Q: The target is 7,8-dihydroneopterin aldolase from Acidimicrobiia, possibly just one domain of it, and the binder is a 68-residue minibinder.

Target sequence: MTPDRLELRGLRFLARCGVPLEERRRPQPLEVDLDVHLDLGPAGRSDDVADTVDYGGVCSAAERAVTSAPAALLEHLAERVADAVLAADERIAEVVVGVRKLRPPVASHLASAGVRVYRVR

Starting binder sequence: GVTKKEIREFGKVFDKVTQLNDAGKYDGASELHAKLRIDHPKVYEKYVEYILEHPDEAYAEMDERRAQ

The two are predicted to dock like this:
Amino acid sequence: MTPDRLELRGLRFLARCGVPLEERRRPQPLEVDLDVHLDLGPAGRSDDVADTVDYGGVCSAAERAVTSAPAALLEHLAERVADAVLAADERIAEVVVGVRKLRPPVASHLASAGVRVYRVR
Amino acid sequence: GVTKKEIREFGKVFDKVTQLNDAGKYDGASELHAKLRIDHPKVYEKYVEYILEHPDEAYAEMDERRAQ
């Protein structure tokens, strides 16, 4: 299998995620990164948009996954995103999902706190 | 560019998403969320940045509007 992938970086959405009630009821900045694995050879040879995945549609699927019902855990959001991306196009073989809180609720000067998951079709 | 006034007006409109979420109408909330971002991409970006950079102020404003 080729390591070919579409790389989507820095998708920022307001989402509700956390165990404390305050976090679950408030929109907070999350950032999503996606590696969307598929064979890019056909599109590279044809220069035909039909031979590749619509990454706008993938971004929309990720957005809907994170902005739906509140979640307690980043792991759950990442699972939702992975499922939504895999469902967006049957040519997608695997997705790597990063989801992170851009203002993690800790005293340390931490730029972000997140999860990175790998899911196959 | 996007002004502070525009960011705060967008926040008032975004409250409709929050209202739907509070009512458990998650599909409708997500749909409106996406529509607001697509229709106002630069303002949405600045609103996200406003919350990130000034969370105490932003959340106090949200709480005040929610109490009305």
């Amino acid at each position: 299998m080729t390591p070919d992938r579409l790389e989507l970086r820095g998708l920022r959405f307001l989402a509700r995620c956390g165990v404390p009630l305050e976090e679950r009821r408030r929109p907070q900045p999350l950032e999503v990164d996606l590696d969307v694995h598929l064979d890019l050879g056909p599109a590279g040879r044809s220069d035909d948009v039909a031979d590749t995945v619509d990454y706008g549609g993938v971004c929309s699927a990720a957005e809907r996954a994170v902005t739906s019902a509140p979640a307690a855990l980043l792991e759950h959001l990442a699972e939702r995103v992975a499922d939504a991306v895999l469902a967006a196009d049957e040519r997608i073989a695997e997705v790597v999902v990063g989801v992170r809180k851009l203002r993690p609720p800790v005293a340390s000067h931490l730029a972000s706190a997140g999860v990175r998951v790998y899911r196959v079709r | 560019g996007v002004t502070k006034k525009e960011i705060r007006e967008f926040g008032k409109v975004f409250d409709k998403v929050t209202q739907l979420n509070d009512a458990g109408k998650y599909d409708g909330a997500s749909e409106l969320h996406a529509k607001l971002r697509i229709d106002h991409p630069k303002v949405y970006e600045k609103y996200v940045e406003y919350i990130l950079e000034h969370p105490d102020e932003a959340y106090a404003e949200m709480d005040e509007r929610r109490a009305q």

How does the starting design sit?

A: All structures and outcomes here are model predictions, untested by experiment. The binder uses four helices. F14 from helix 1, H33 from helix 2, and Y47, V48 and I51 from helix 3 gather around the target's strand residue L14. Helix 2 also lies along the target's E63, T67, A69 and P70, while helix 4 covers its R26 and P27. Salt bridges join the binder's D22, R37 and D63 to the target's R16, E63 and R26, respectively.

Q: What does H33I do in binder helix 2?

A: It is predicted to impair binding. Histidine rests against the target's L14 and T67, whereas isoleucine meets E63 and T67 and leaves L14. The binder's Y44 also loses its hydrogen bond to the target's L14 backbone. A branched side chain probably fits this space less well than a flat ring.

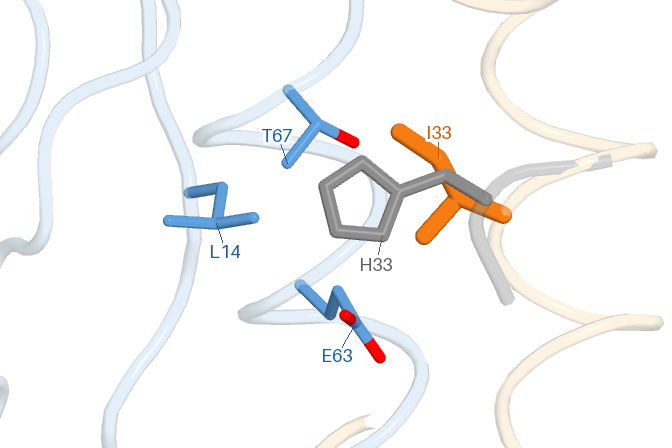
H33I beside target L14, E63 and T67, with the old side chain gray, the new one orange and target residues blue. Here and below, any dashes link polar atoms that lie close in one sampled model; the discussion ignores those that don't recur across predictions.

Q: And E31K/Y59F, in helices 2 and 4?

A: The modelled interaction gets weaker. E31 only grazes the target's R64, and lysine finds no lasting partner. F59 still lies against the target's R26 but lacks the hydroxyl that bonded to the P27 backbone. The binder's S30 also loses its hydrogen bond to target T67. A positive charge near R64 may be unwelcome, but either substitution could be responsible.

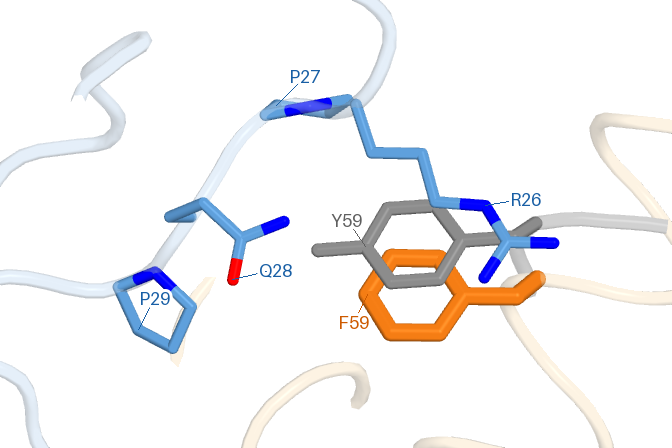
Y59F with target R26, P27, Q28 and P29.

Q: How does Y26M fare in helix 2?

A: The calculation disfavors it. Tyrosine covers the target's loop residues A69 and P70, while methionine shifts to S68 and A69, and the binder's N21 comes away from target R16. A flexible chain may cover this loop less effectively than a broad ring.

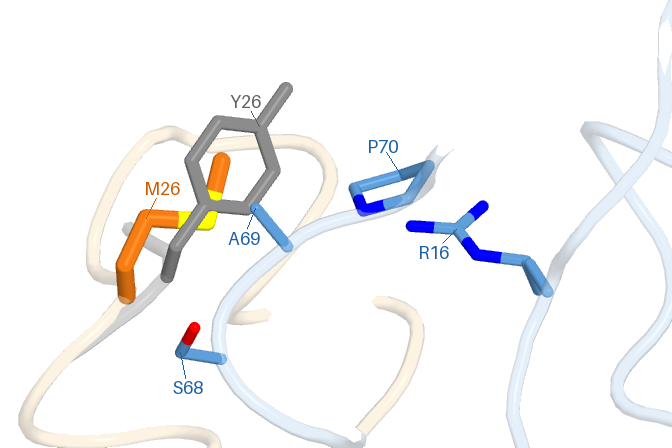
Y26M with target R16, S68, A69 and P70.

Q: What about Y44V in helix 3?

A: That variant is a poorer predicted binder. Tyrosine lies against the target's F13 and hydrogen-bonds to the L14 backbone. Valine keeps neither contact, apparently being too short to reach the strand, and the binder's V48 loses touch with target P29.

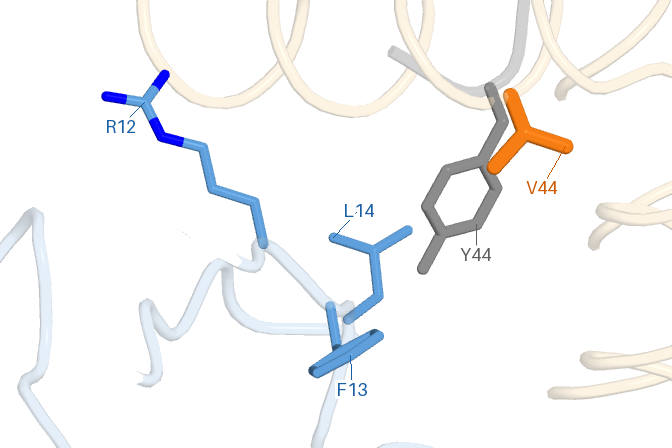
Y44V with target R12, F13 and L14.

Q: What happens with E31Q/L52Q?

A: Predicted binding is about the same. Q31 gives up a marginal contact with the target's R64. In helix 3, Q52 sits against the target's P29 and L102 just as leucine does, so this spot seems to accept a polar group. The best design so far is still the starting one.

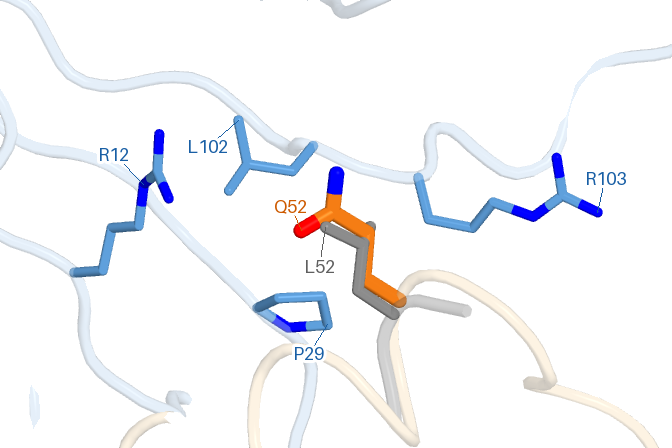
L52Q with target R12, P29, L102 and R103.

Q: And tryptophan at binder position 26, Y26W?

A: The modelled interaction hardly changes. Tryptophan covers the same target residues, A69 and P70, suggesting that the loop accommodates a larger ring without rewarding it.

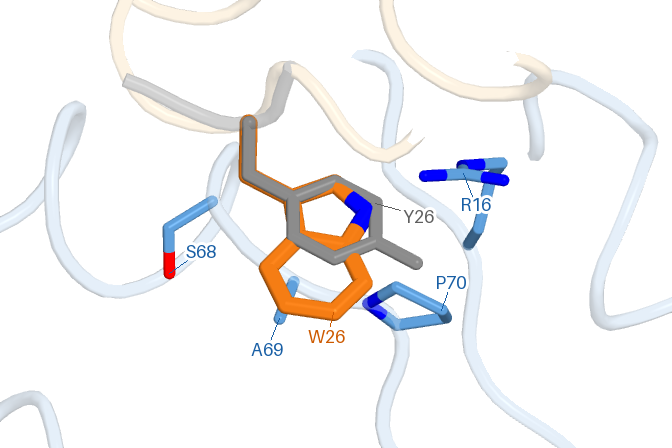
Y26W with target R16, S68, A69 and P70.

Q: What comes of E31D/Y44F?

A: This variant is favored by the calculation and becomes the best design so far. D31 forms a salt bridge with the target's R64, which glutamate only brushed. F44 gives up tyrosine's hydrogen bond but lies against both F13 and L14 of the target. The binder's H33 now bonds to that L14 backbone and touches F13 too. The charge pair and the rearranged packing could each help, and their shares cannot be separated.

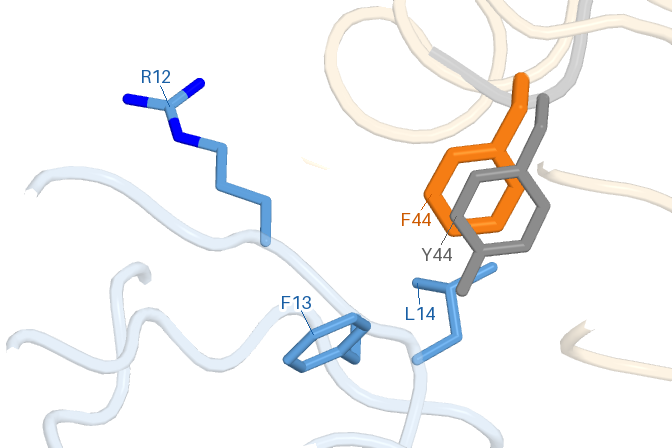
Y44F with target R12, F13 and L14.

Q: On that new background, what does Y26F/Y59E do?

A: It leaves predicted binding essentially level. F26 keeps the target's S68 and A69 but leaves P70, which the binder's N21 picks up. E59 trades the hydrogen bond to the target's P27 backbone for a salt bridge with R26. Gains and losses may cancel, but neither tyrosine hydroxyl looks indispensable.

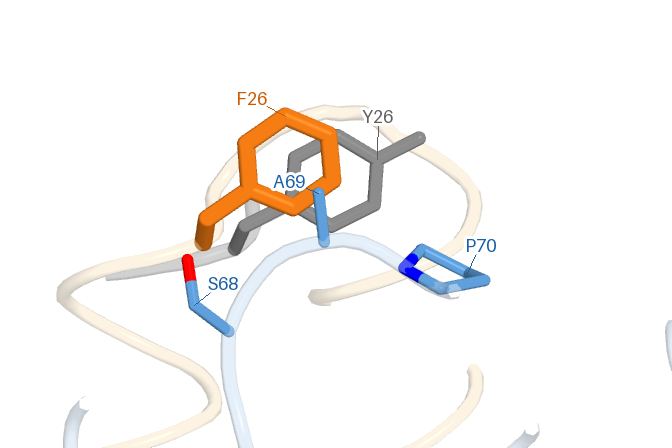
Y26F with target S68, A69 and P70.

Q: How about A34S/E49K, in helices 2 and 3?

A: The calculation has no clear preference. Serine hydrogen-bonds to the target's E63, which alanine scarcely reaches, and binder position 49 has no stable target contact with either charge. An exposed hydrogen bond may gain little because it replaces bonds to water.

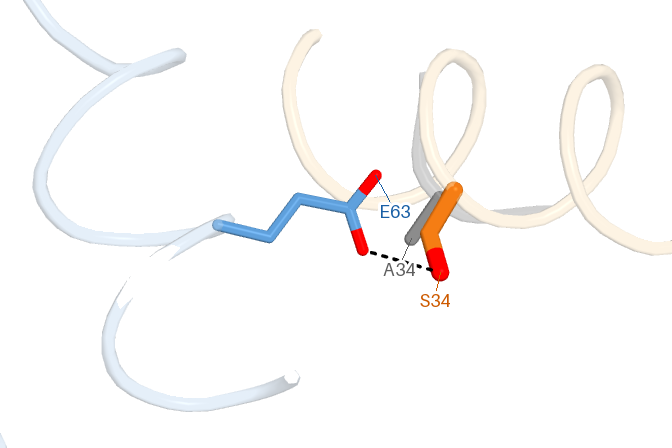
A34S with target E63.

Q: And D27E/A34E, both in helix 2?

A: Again, the modelled interaction is about as strong. E27 loses aspartate's faint contact with the target's R64. E34 forms a salt bridge with R64 and a hydrogen bond with target S60, but also sits near the negative E63, so attraction and repulsion may offset each other.

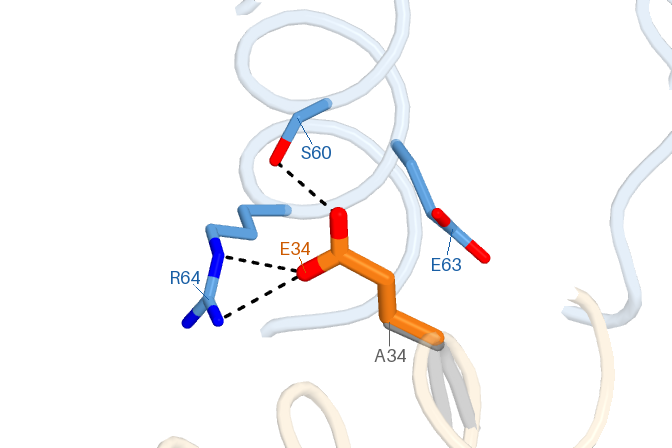
A34E with target S60, E63 and R64.

Q: What is the result of D31N/L52V?

A: Predicted binding holds roughly steady. Neutral N31 loses the salt bridge to the target's R64, while the smaller V52 still reaches target P29 and L102. That salt bridge therefore seems dispensable, at least alongside V52.

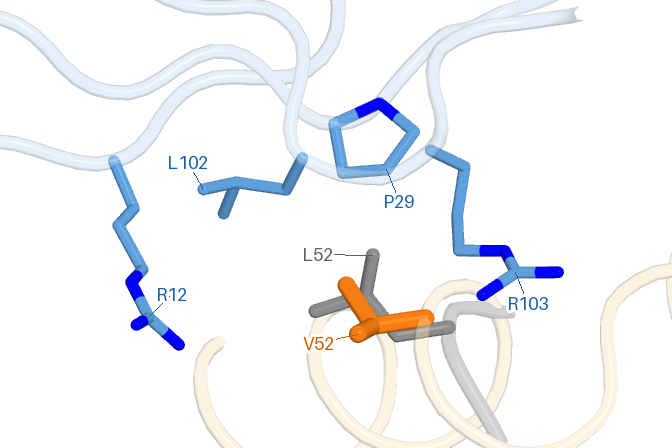
L52V with target R12, P29, L102 and R103.

Q: What about S30A in helix 2?

A: It is neither favored nor disfavored by the calculation. Serine touches and hydrogen-bonds to the target's T67, while alanine settles against R64 and S68. The binder's D27 gains a salt bridge with target R64, which may make up for the missing hydroxyl.

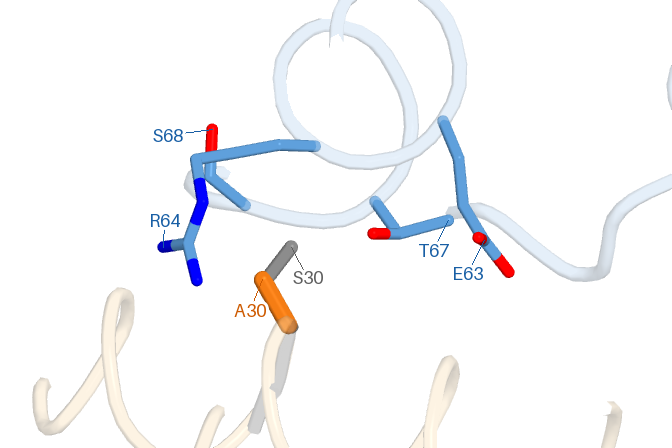
S30A with target E63, R64, T67 and S68.

Q: And lysine at binder position 34, A34K?

A: The variant is a comparable predicted binder. Lysine extends along the target's E63 and hydrogen-bonds to S60, without forming a salt bridge. Any benefit may be spent on restraining its flexible chain.

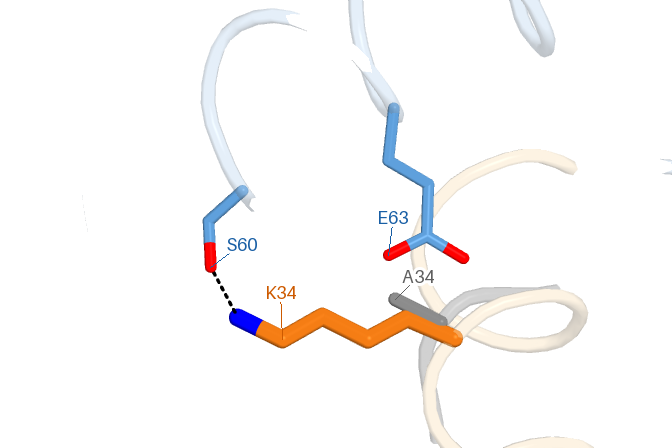
A34K with target S60 and E63.

Q: How does L52K fare?

A: The modelled interaction is little changed. Lysine retains leucine's contacts with the target's P29 and L102, presumably through the hydrocarbon part of its side chain, leaving the charged tip to water.

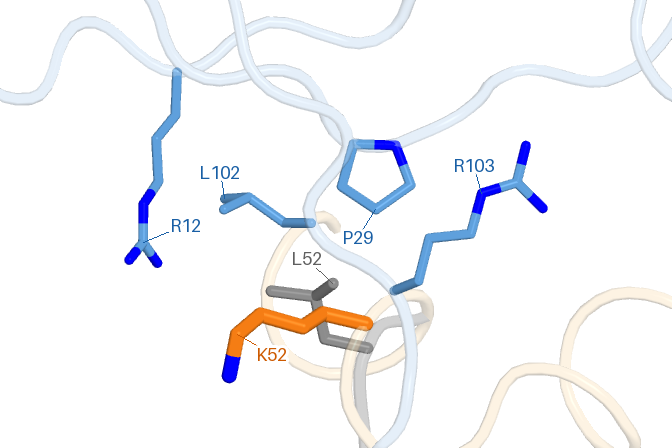
L52K with target R12, P29, L102 and R103.

Q: What does F44S/E49I do in helix 3?

A: The pair is predicted to impair binding. Serine loses the ring's contacts with the target's F13 and L14, and the binder's R37 also comes off F13. I49 adds only a glancing touch on target R12. The substitutions are not tested separately, but the resemblance to Y44V points to the missing ring.

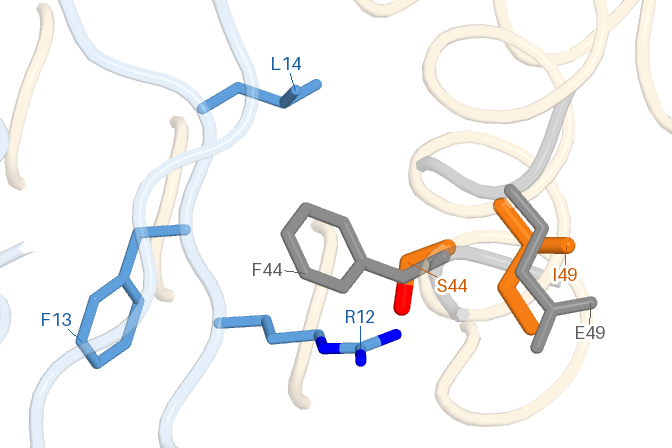
F44S/E49I with target R12, F13 and L14.

Q: And L52M/R66D, in helices 3 and 4?

A: Predicted binding stays much as it is. Methionine keeps the target's P29 and L102 and adds R12. The binder's R66 lies against target R25 and bonds to its backbone, but brings positive charge near both R25 and R16. Aspartate makes no lasting contact, so it probably sheds attraction and repulsion together.

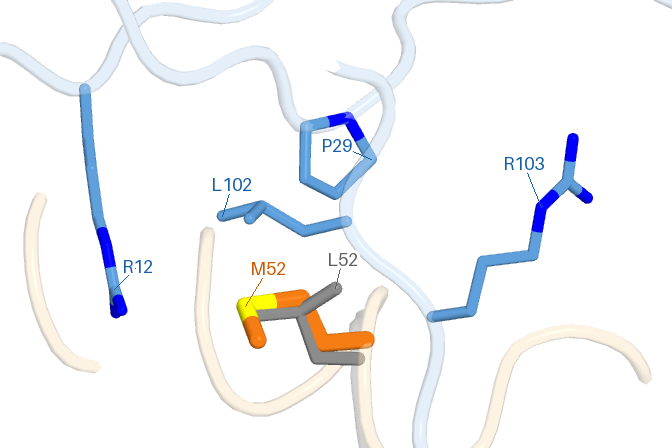
L52M with target R12, P29, L102 and R103.

Q: What about D22Q/A34R, in helices 1 and 2?

A: The calculation rates it about equal to the best design so far. Q22 exchanges the salt bridge with the target's R16 for a hydrogen bond to the R25 backbone, while the binder's T18 bonds to R16 instead. R34 lies along target S60 and E63 and hydrogen-bonds to S60. The polar contacts seem to reshuffle without net gain.

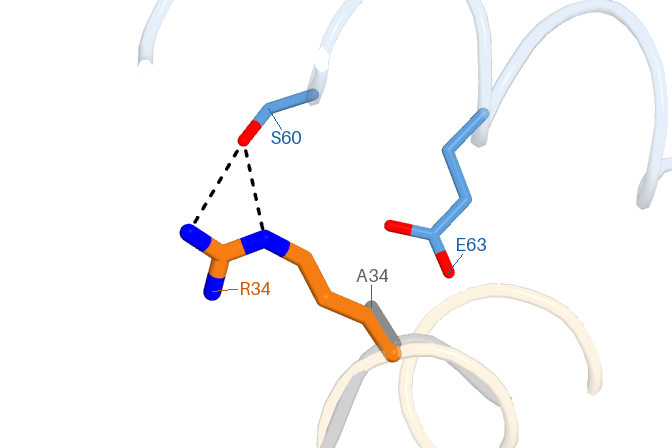
A34R with target S60 and E63.

Q: What happens with N21Q in helix 1?

A: The modelled interaction gets stronger, and this becomes the best design so far. Asparagine merely rests against the target's R16. Glutamine keeps that contact and hydrogen-bonds both to R16 and to the backbone of target T67 and S68. Its extra methylene probably lets the amide bridge these two parts of the target. The gain comes even though the binder's Y26 loses contact with target P70.

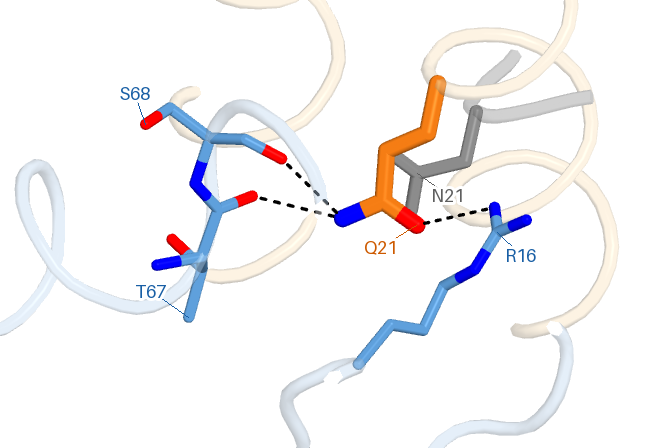
N21Q with target R16, T67 and S68.

Q: With Q21 in place, how does A29S/A34G do in helix 2?

A: It is a poorer predicted binder. Before and after, binder position 29 only skims the target's T67 and position 34 only skims E63, so the contacts do not explain the result. Serine and especially glycine favor helices less than alanine, which could loosen helix 2.

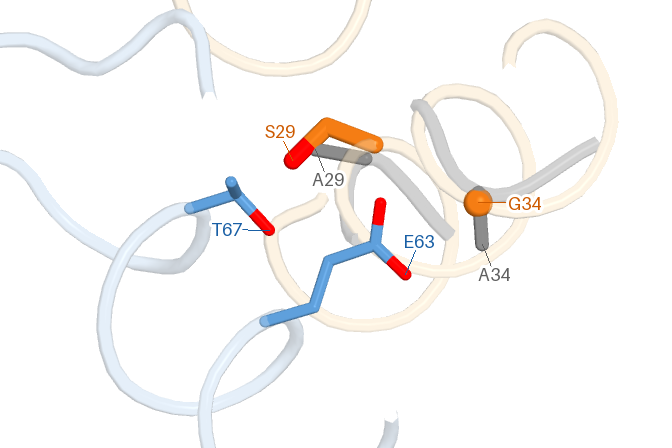
A29S/A34G with target E63 and T67.

Q: Which design is best overall?

A: The one carrying N21Q/E31D/Y44F. It is a far better predicted binder than the start, and its interface is modelled with confidence.

Final binder sequence: GVTKKEIREFGKVFDKVTQLQDAGKYDGASDLHAKLRIDHPKVFEKYVEYILEHPDEAYAEMDERRAQ

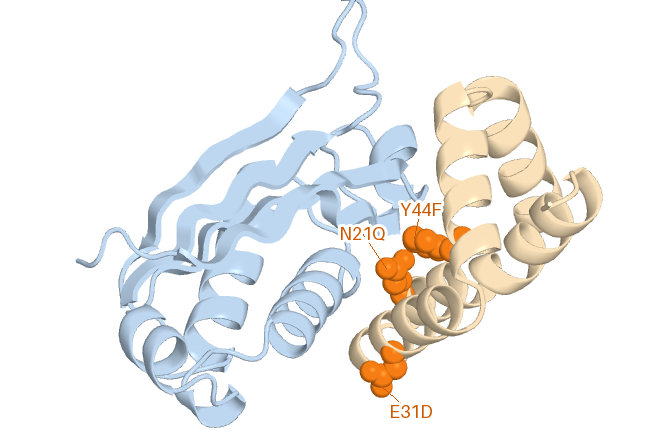
The whole final complex, with the target pale blue, the binder pale orange and side chains that differ from the start as orange spheres.

Q: So what does this target want from a binder?

A: The predictions favor close packing around the target's F13, L14, P27 and P29. The binder's F14, Y47, V48, I51 and M62 supply much of it, though none is varied here. Binder position 44 appears to need an aromatic ring, and histidine is preferred to isoleucine at 33, where it can both pack and hydrogen-bond. Position 26 also favors a ring, set against the target's loop around A69.

Among polar contacts, the clearest predicted gain comes from glutamine at binder position 21, linking the target's R16 to its T67 and S68 backbone. Aspartate at 31 complements the target's R64, although its own contribution is uncertain. Binder position 52 accepts varied side chains that reach target P29 and L102, and position 34 accepts serine or long charged residues, with no predicted gain from the added contacts.

The predictions argue against small side chains at binder position 44, isoleucine at 33 and methionine at 26. They also disfavor K31 combined with F59, and S29 combined with G34 in helix 2.